# Nanobody edits against a Brevibacterium casei glyoxalase-domain protein

The nanobody covers a surface formed by two helices and their adjoining loops on the glyoxalase/fosfomycin resistance/dioxygenase domain-containing protein of Brevibacterium casei. All structures and binding effects here are computed predictions, not experimental findings.

Target sequence: MPVSPHVFISGGQCAAAFERYRDILGGDLTIALAKDAPPEARMPGAPEDSVMHAELDLGDSRIMGADDPTGTGDAMTGVALFYAAPDPEVAKRIFDVLAEGGEVQMPFAPTFWSAGFGACIDQFGVPWMIDTTQEPAPQ

Starting nanobody (VHH) sequence: EVQLVESGGGLVQAGGSLGLSCSASGLISSLLFTGWYRQAPGKQREFVARISLAGSTKYADTVKGRFTISRDNAKNTVYLQMNSLKPEDTAVYYCSSLSSRGRRYWGQGTLVTVSS

The predicted pose of the binder on its target:
Amino acid sequence: MPVSPHVFISGGQCAAAFERYRDILGGDLTIALAKDAPPEARMPGAPEDSVMHAELDLGDSRIMGADDPTGTGDAMTGVALFYAAPDPEVAKRIFDVLAEGGEVQMPFAPTFWSAGFGACIDQFGVPWMIDTTQEPAPQ
Amino acid sequence: EVQLVESGGGLVQAGGSLGLSCSASGLISSLLFTGWYRQAPGKQREFVARISLAGSTKYADTVKGRFTISRDNAKNTVYLQMNSLKPEDTAVYYCSSLSSRGRRYWGQGTLVTVSS
């Protein structure tokens, strides 16, 4: 099994976040709620609709997450989810919709090594880096 | 605002093929996915296929292996290729898309009739 990222989403927003990621990226979303866990596995005091596990299966990779059990909402720093789209127009659209309601760290633009690259923190506090897999023609 | 316009519907014999198109116009940069739904007379509207902004596809079990969804970004058009058609595929086919702000858009539909 490959290494897969796991994120904790604050404010009870894990389901909304993963549904949005599914709508943008595609794939198969699985969500396990606290009310669906065996009584012994449930955290005391967890809301019934708290997400204990979310998994977005993208085929060759997956993203996992859960609602933040602490409720503190500490920032995710020094990490990012990386996604590369086939061409820069698609990559830019993905970047723009992820950045809605969030914070742009690095505006999406061509660089000396990429036909299009950008970085943002989305509205759920998840950091993203969006790249392009299409290479420029050789000189 | 977004407008979706379907085309390509018609009458086809069982076992035949038909291609549908969905052209999008307006503020299309905000759309997260585009998909096809269908509604047979007297039945609920059901999911057929969708393609995400990233290009990933999903199909209803009833059409897997027979239908293919694809997209032409330059033309802002999504296609549904329907092969090995059955009378059970007779329905009005609707194009639909979801915006990043949560609004869902629908086309007016195109009728597909599959005769025995």

Numbering is sequential along each chain, and edited residues always belong to the binder. Initially, binder Leu53 and Ala54 in CDR2 form backbone hydrogen bonds with target Ile24, while CDR1 and CDR3 touch both helices. Each candidate is made from and compared with the incumbent, the best design so far.

## CDR2 and the target helix end

Candidate 1 puts glutamine in place of Ile28, methionine in place of Ser29 and lysine in place of Ser52. Originally, the Ile28 backbone hydrogen-bonds to target Arg93, Ser29 grazes target Arg93 and Val97, and Ser52 bonds to the target Leu25 backbone. The combination is predicted to impair binding greatly. No reliable pose emerges, and no single edit can be blamed.

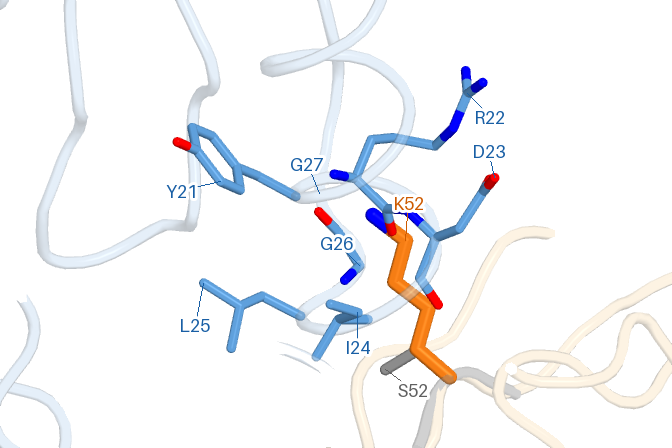
Lysine in place of Ser52 is laid onto the earlier pose beside target Tyr21 to Gly27, with the old side chain gray, the new orange and the target blue. Throughout, dashed lines are the polar contacts of just the one model drawn; the discussion ignores those that don't recur across predictions.

Candidate 2 has glutamate in place of Arg50, which lies near the like charge of target Arg22. This is expected to hurt severely, leaving the pose uncertain. Charge pairing would suggest the opposite, so the contacts do not explain the result.

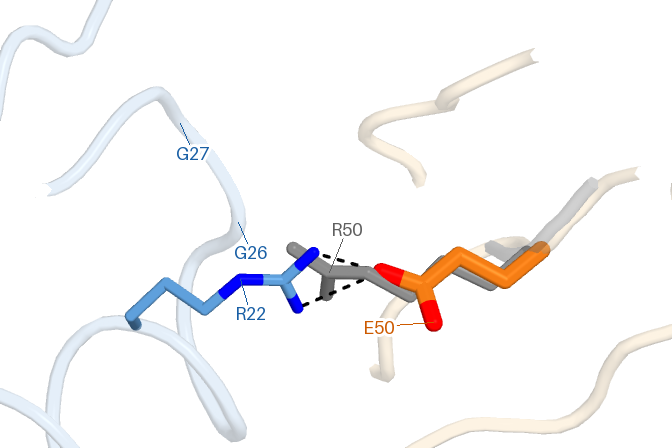
Glutamate in place of Arg50 appears with target Arg22, Gly26 and Gly27.

Candidate 3 combines aspartate in place of Ser52, alanine in place of Ser56 and asparagine in place of Ser100. Ser52 bonds to target Leu25, Ser56 brushes target Leu25 to Gly27, and Ser100 in CDR3 hydrogen-bonds to target Arg20 and Glu100. Binding is predicted to weaken sharply, with no dependable pose to show why.

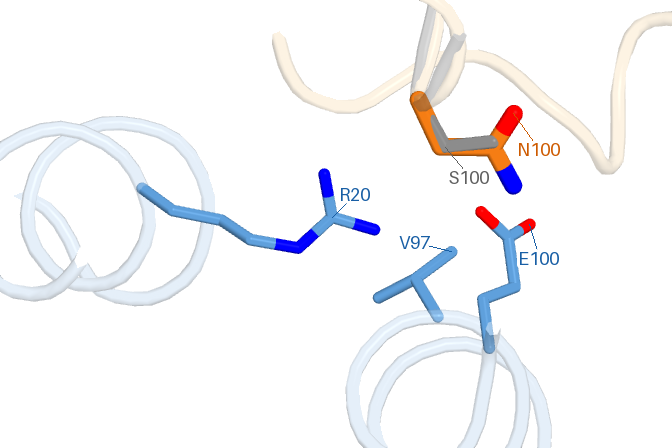
Asparagine in place of Ser100 is laid onto the earlier pose near target Arg20, Val97 and Glu100.

Candidate 4 puts arginine in place of Ser56, which only skims the target helix end. The edit is predicted to improve binding and is carried forward. Arg56 hydrogen-bonds to the backbones of target Leu25 and Leu58, rests against target Gly26 and Leu58, and forms a salt bridge with target Asp60. Its longer reach may help in this particular design.

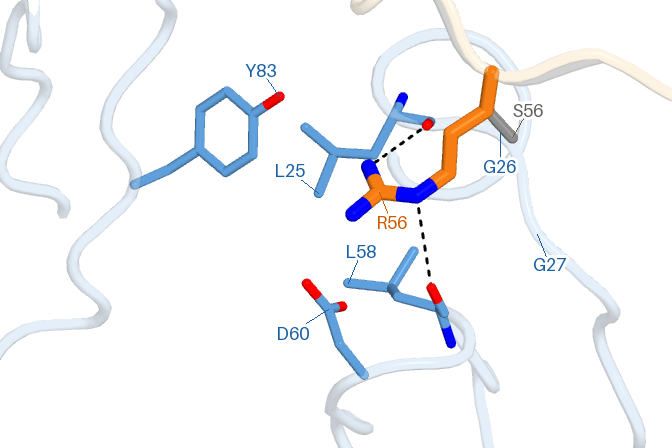
Arginine in place of Ser56 is shown with target Leu25, Gly26, Leu58 and Asp60.

Candidate 5 has phenylalanine in place of Ser52, the hydrogen-bond partner of target Leu25. It is predicted to strengthen binding greatly and becomes the incumbent. The ring lies across target Arg22, Asp23, Leu25 and Gly26, probably burying enough surface to outweigh the lost bond. Binder Arg50 no longer sits close to target Arg22, and binder Leu53 stops packing against target Ile24.

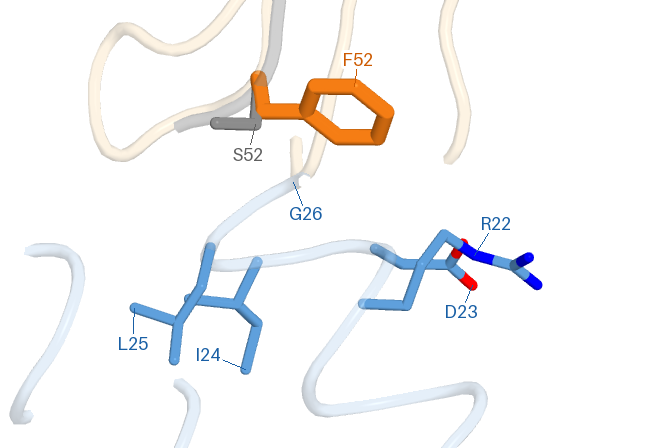
Phenylalanine in place of Ser52 is drawn with target Arg22 to Gly26.

## The flanking contacts of all three loops

Candidate 6 carries threonine in place of Ile28, glycine in place of Arg56 and tyrosine in place of Ser100. Ile28 bonds to target Arg93, Arg56 spans target Leu25, Leu58 and Asp60, and Ser100 meets target Arg20, Val97 and Glu100. The set is expected to hurt badly and yields no trustworthy pose. Tyrosine might crowd its site, but its effect is not isolated.

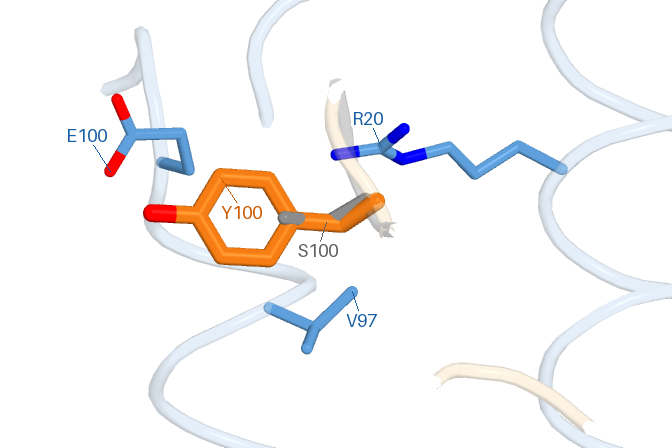
Tyrosine in place of Ser100 appears with target Arg20, Val97 and Glu100.

Candidate 7 puts isoleucine in place of Leu31, a CDR1 residue whose backbone bonds to target Arg93. Predicted binding is about the same, and the incumbent stays. Ile31 only grazes that arginine, suggesting the bond contributes little here.

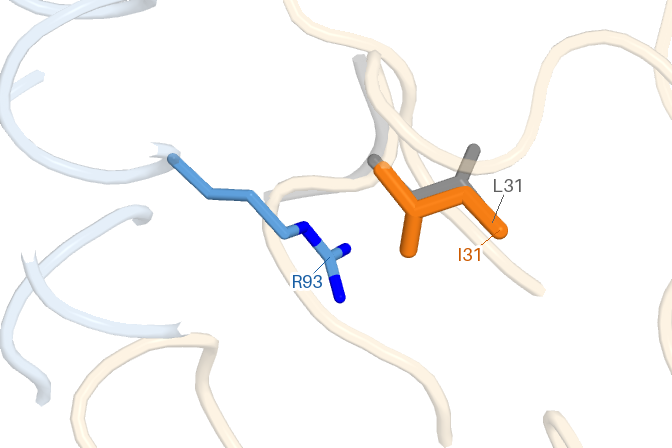
Isoleucine in place of Leu31 is shown with target Arg93.

Candidate 8 has asparagine in place of Lys58 in CDR2, which initially pairs with target Asp28 but has no lasting contact in the incumbent. The edit is predicted to impair binding. Asn58 also finds no partner, and binder Ile28 loses its bond to target Arg93, so the effect may be indirect.

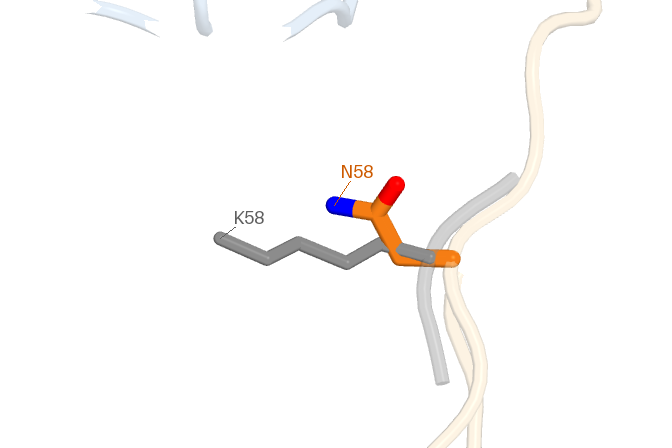
Asparagine in place of Lys58 has no target residue close enough to draw.

Candidate 9 puts serine in place of Arg101, a CDR3 residue without a stable target contact. Binding is expected to be essentially unchanged, and the edit is not kept. Ser101 is likewise unengaged. Binder Arg56 loses its salt bridge to target Asp60, which suggests that pairing is dispensable.

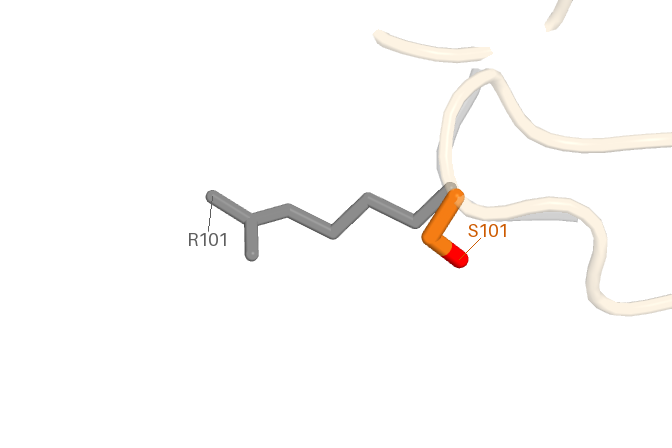
Serine in place of Arg101 appears with no target residue in drawing range.

Candidate 10 combines valine in place of Ile28, leucine in place of Arg56 and isoleucine in place of Leu98. Ile28 bonds to target Arg93, Arg56 reaches target Leu25, Gly26, Leu58 and Asp60, and Leu98 in CDR3 leans on target Asp23. Binding is predicted to weaken greatly. Val28 keeps the backbone bond, but Leu56 touches only target Gly26 and Ile98 disengages. Together these losses probably outweigh a new bond from binder Lys58 to the target Gly27 backbone.

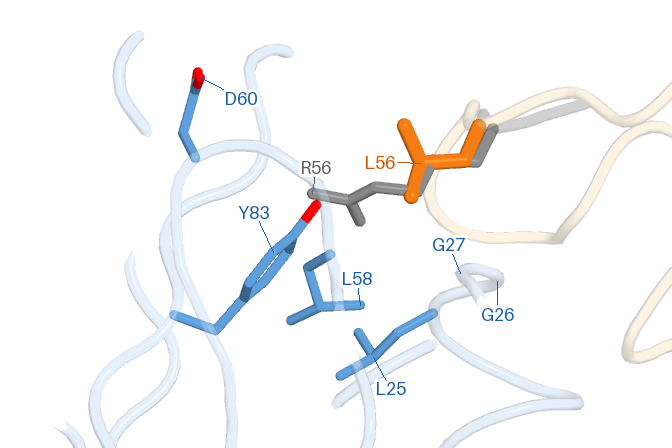
Leucine in place of Arg56 is drawn with target Leu25, Gly26, Leu58 and Asp60.

## CDR1 and CDR2 across the two helices

Candidate 11 has isoleucine in place of Leu31, asparagine in place of Phe33 and tyrosine in place of Phe52. Leu31 bonds to target Arg93, Phe33 rests on target Asp23, and Phe52 covers the helix end. The combination is expected to help, and all three edits enter the incumbent. Ile31 and Tyr52 preserve the earlier contacts, while Asn33 hydrogen-bonds to the target Asp23 backbone. That bond may contribute, but no edit can be credited alone.

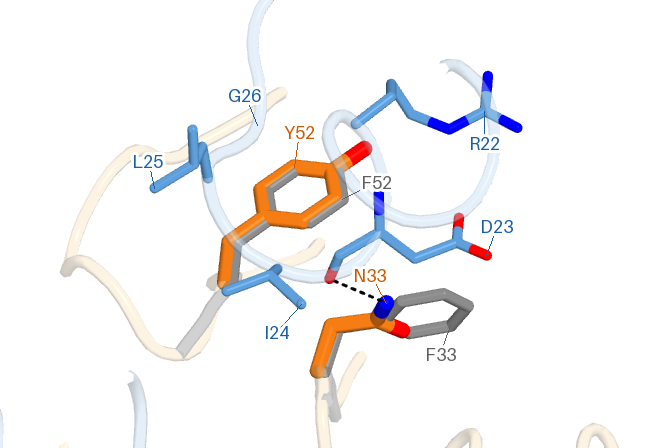
Tyrosine in place of Phe52 and asparagine in place of Phe33 appear with target Arg22 to Gly26.

Candidate 12 puts methionine in place of Leu32, which sits against target Asp23, Ile24 and Val97. Predicted binding holds roughly level, so leucine stays. Met32 keeps these contacts and adds target Arg20, suggesting either hydrophobic chain fills the site adequately.

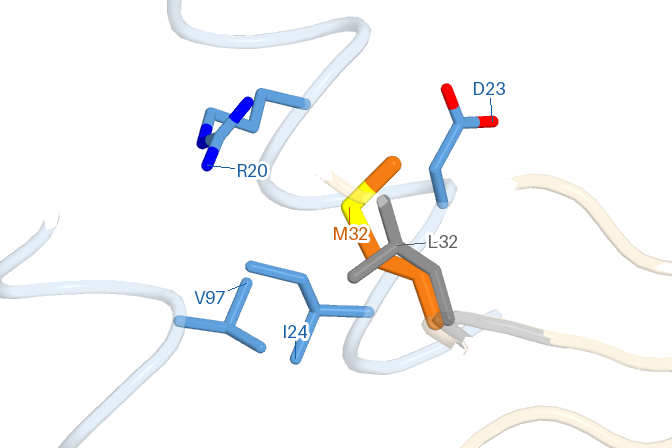
Methionine in place of Leu32 is shown with target Arg20, Asp23, Ile24 and Val97.

Candidate 13 has histidine in place of Tyr52, whose ring covers target Arg22, Asp23, Leu25 and Gly26. This is predicted to weaken binding. His52 touches the same residues and adds hydrogen bonds to the target Arg22 and Asp23 backbones. Binder Ile31 loses its bond to target Arg93, and binder Arg56 gains packing on target Leu25 but loses its salt bridge. A smaller, more polar ring may cover this surface less effectively despite the added bonds.

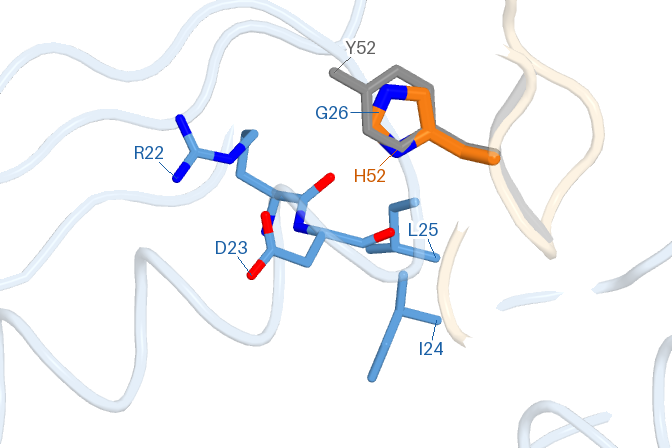
Histidine in place of Tyr52 is drawn with target Arg22 to Gly26.

Candidate 14 puts phenylalanine in place of Leu53, which bonds backbone to backbone with target Ile24 and nestles against target Arg93 and Ile94. The edit is predicted to impair binding severely. Phe53 contacts target Val90 and Arg93, and both it and binder Ala54 lose their bonds to target Ile24. The ring probably fits poorly in a space shaped for leucine, displacing the loop.

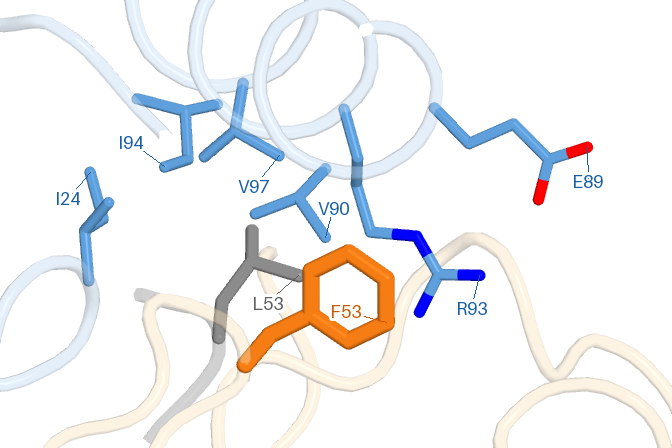
Phenylalanine in place of Leu53 appears with target Ile24, Val90, Arg93 and Ile94.

Candidate 15 has glutamate in place of Leu53, at the same site between target Ile24, Arg93 and Ile94. It is expected to hurt greatly. Glu53 forms a salt bridge with target Arg93 but loses leucine's packing and backbone bond. Nearby, binder Tyr52 trades target Arg22 for Ile24, binder Ala54 gains a bond to target Tyr83, and binder Ile31 loses its bond. Charge pairing apparently cannot replace leucine's nonpolar fit.

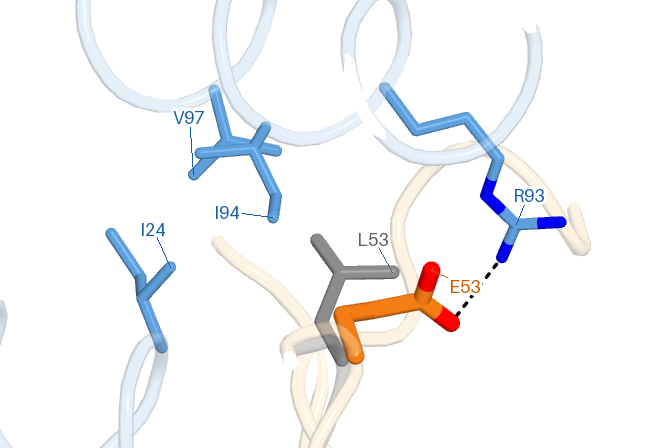
Glutamate in place of Leu53 is shown with target Ile24, Arg93, Ile94 and Val97.

Candidate 16 restores serine in place of Arg56, which contacts target Leu25, Gly26, Leu58 and Asp60. Predicted binding is about the same, and arginine stays. Ser56 retains only the bond to the target Leu25 backbone. Arginine's earlier advantage thus seems to depend on context, perhaps fading once an aromatic ring occupies binder position 52.

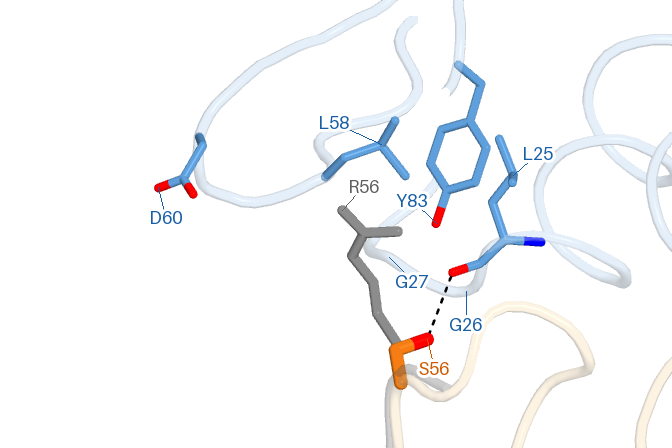
Serine in place of Arg56 is drawn with target Leu25, Gly26, Leu58 and Asp60.

Candidate 17 combines serine in place of Ile28, glycine in place of Asn33 and histidine in place of Tyr52. The old residues engage target Arg93, Asp23 and the helix end, respectively. The set is predicted to impair binding. Ser28 and Gly33 lack stable contacts, and binder Ile31 loses its bond to target Arg93. His52 again bonds to target Arg22 and Asp23, and binder Arg56 gains packing on target Leu25. Histidine, unfavorable alone, plausibly contributes to the decline.

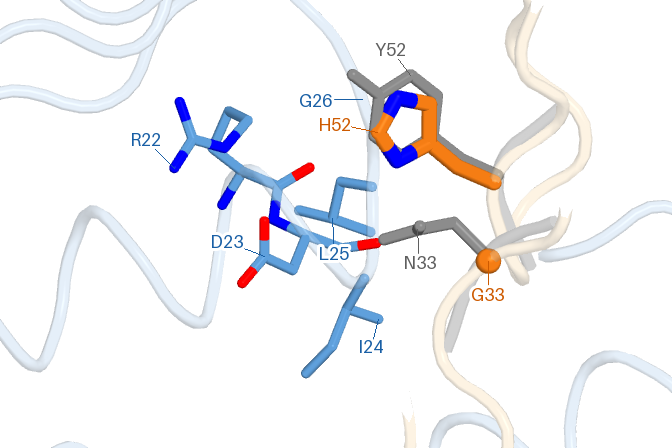
Histidine in place of Tyr52 and glycine in place of Asn33 appear with target Arg22 to Gly26.

## The whole interface

Candidate 11 is the best design overall and is predicted to bind far better than the start, from which it differs at Ile31, Asn33, Tyr52 and Arg56. Its interface is modelled with confidence.

Final sequence: EVQLVESGGGLVQAGGSLGLSCSASGLISSILNTGWYRQAPGKQREFVARIYLAGRTKYADTVKGRFTISRDNAKNTVYLQMNSLKPEDTAVYYCSSLSSRGRRYWGQGTLVTVSS

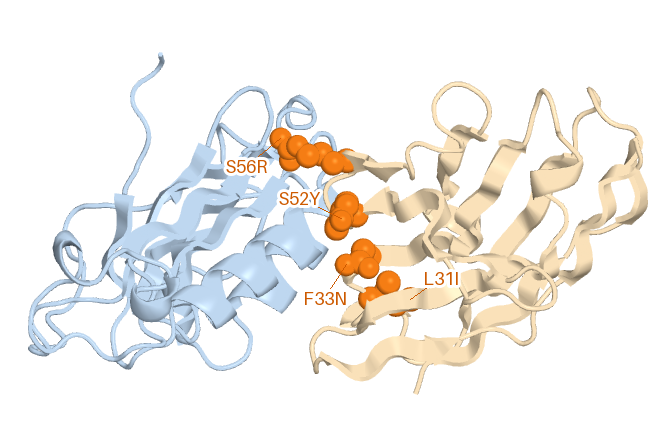
The final complex shows the target in pale blue and the binder in pale orange, with side chains that differ from the start as orange spheres.

The predictions favor an interface carried by CDR2. Binder position 52 calls for phenylalanine or tyrosine over the target helix end, and position 53 for leucine against target Arg93 and Ile94, with the backbones of binder residues 53 and 54 bonded to target Ile24. Arginine suits binder position 56, although serine does about as well in the final design. Around this core, the binder accepts leucine or methionine at 32 and asparagine at 33, while Ile28, Leu98 and Ser100 supply contacts whose individual worth is untested.

The predictions also favor keeping binder Arg50 and Lys58, and avoiding histidine at 52 and phenylalanine or glutamate at 53. On this surface, they reward a well-fitting side chain more consistently than an extra hydrogen bond or salt bridge.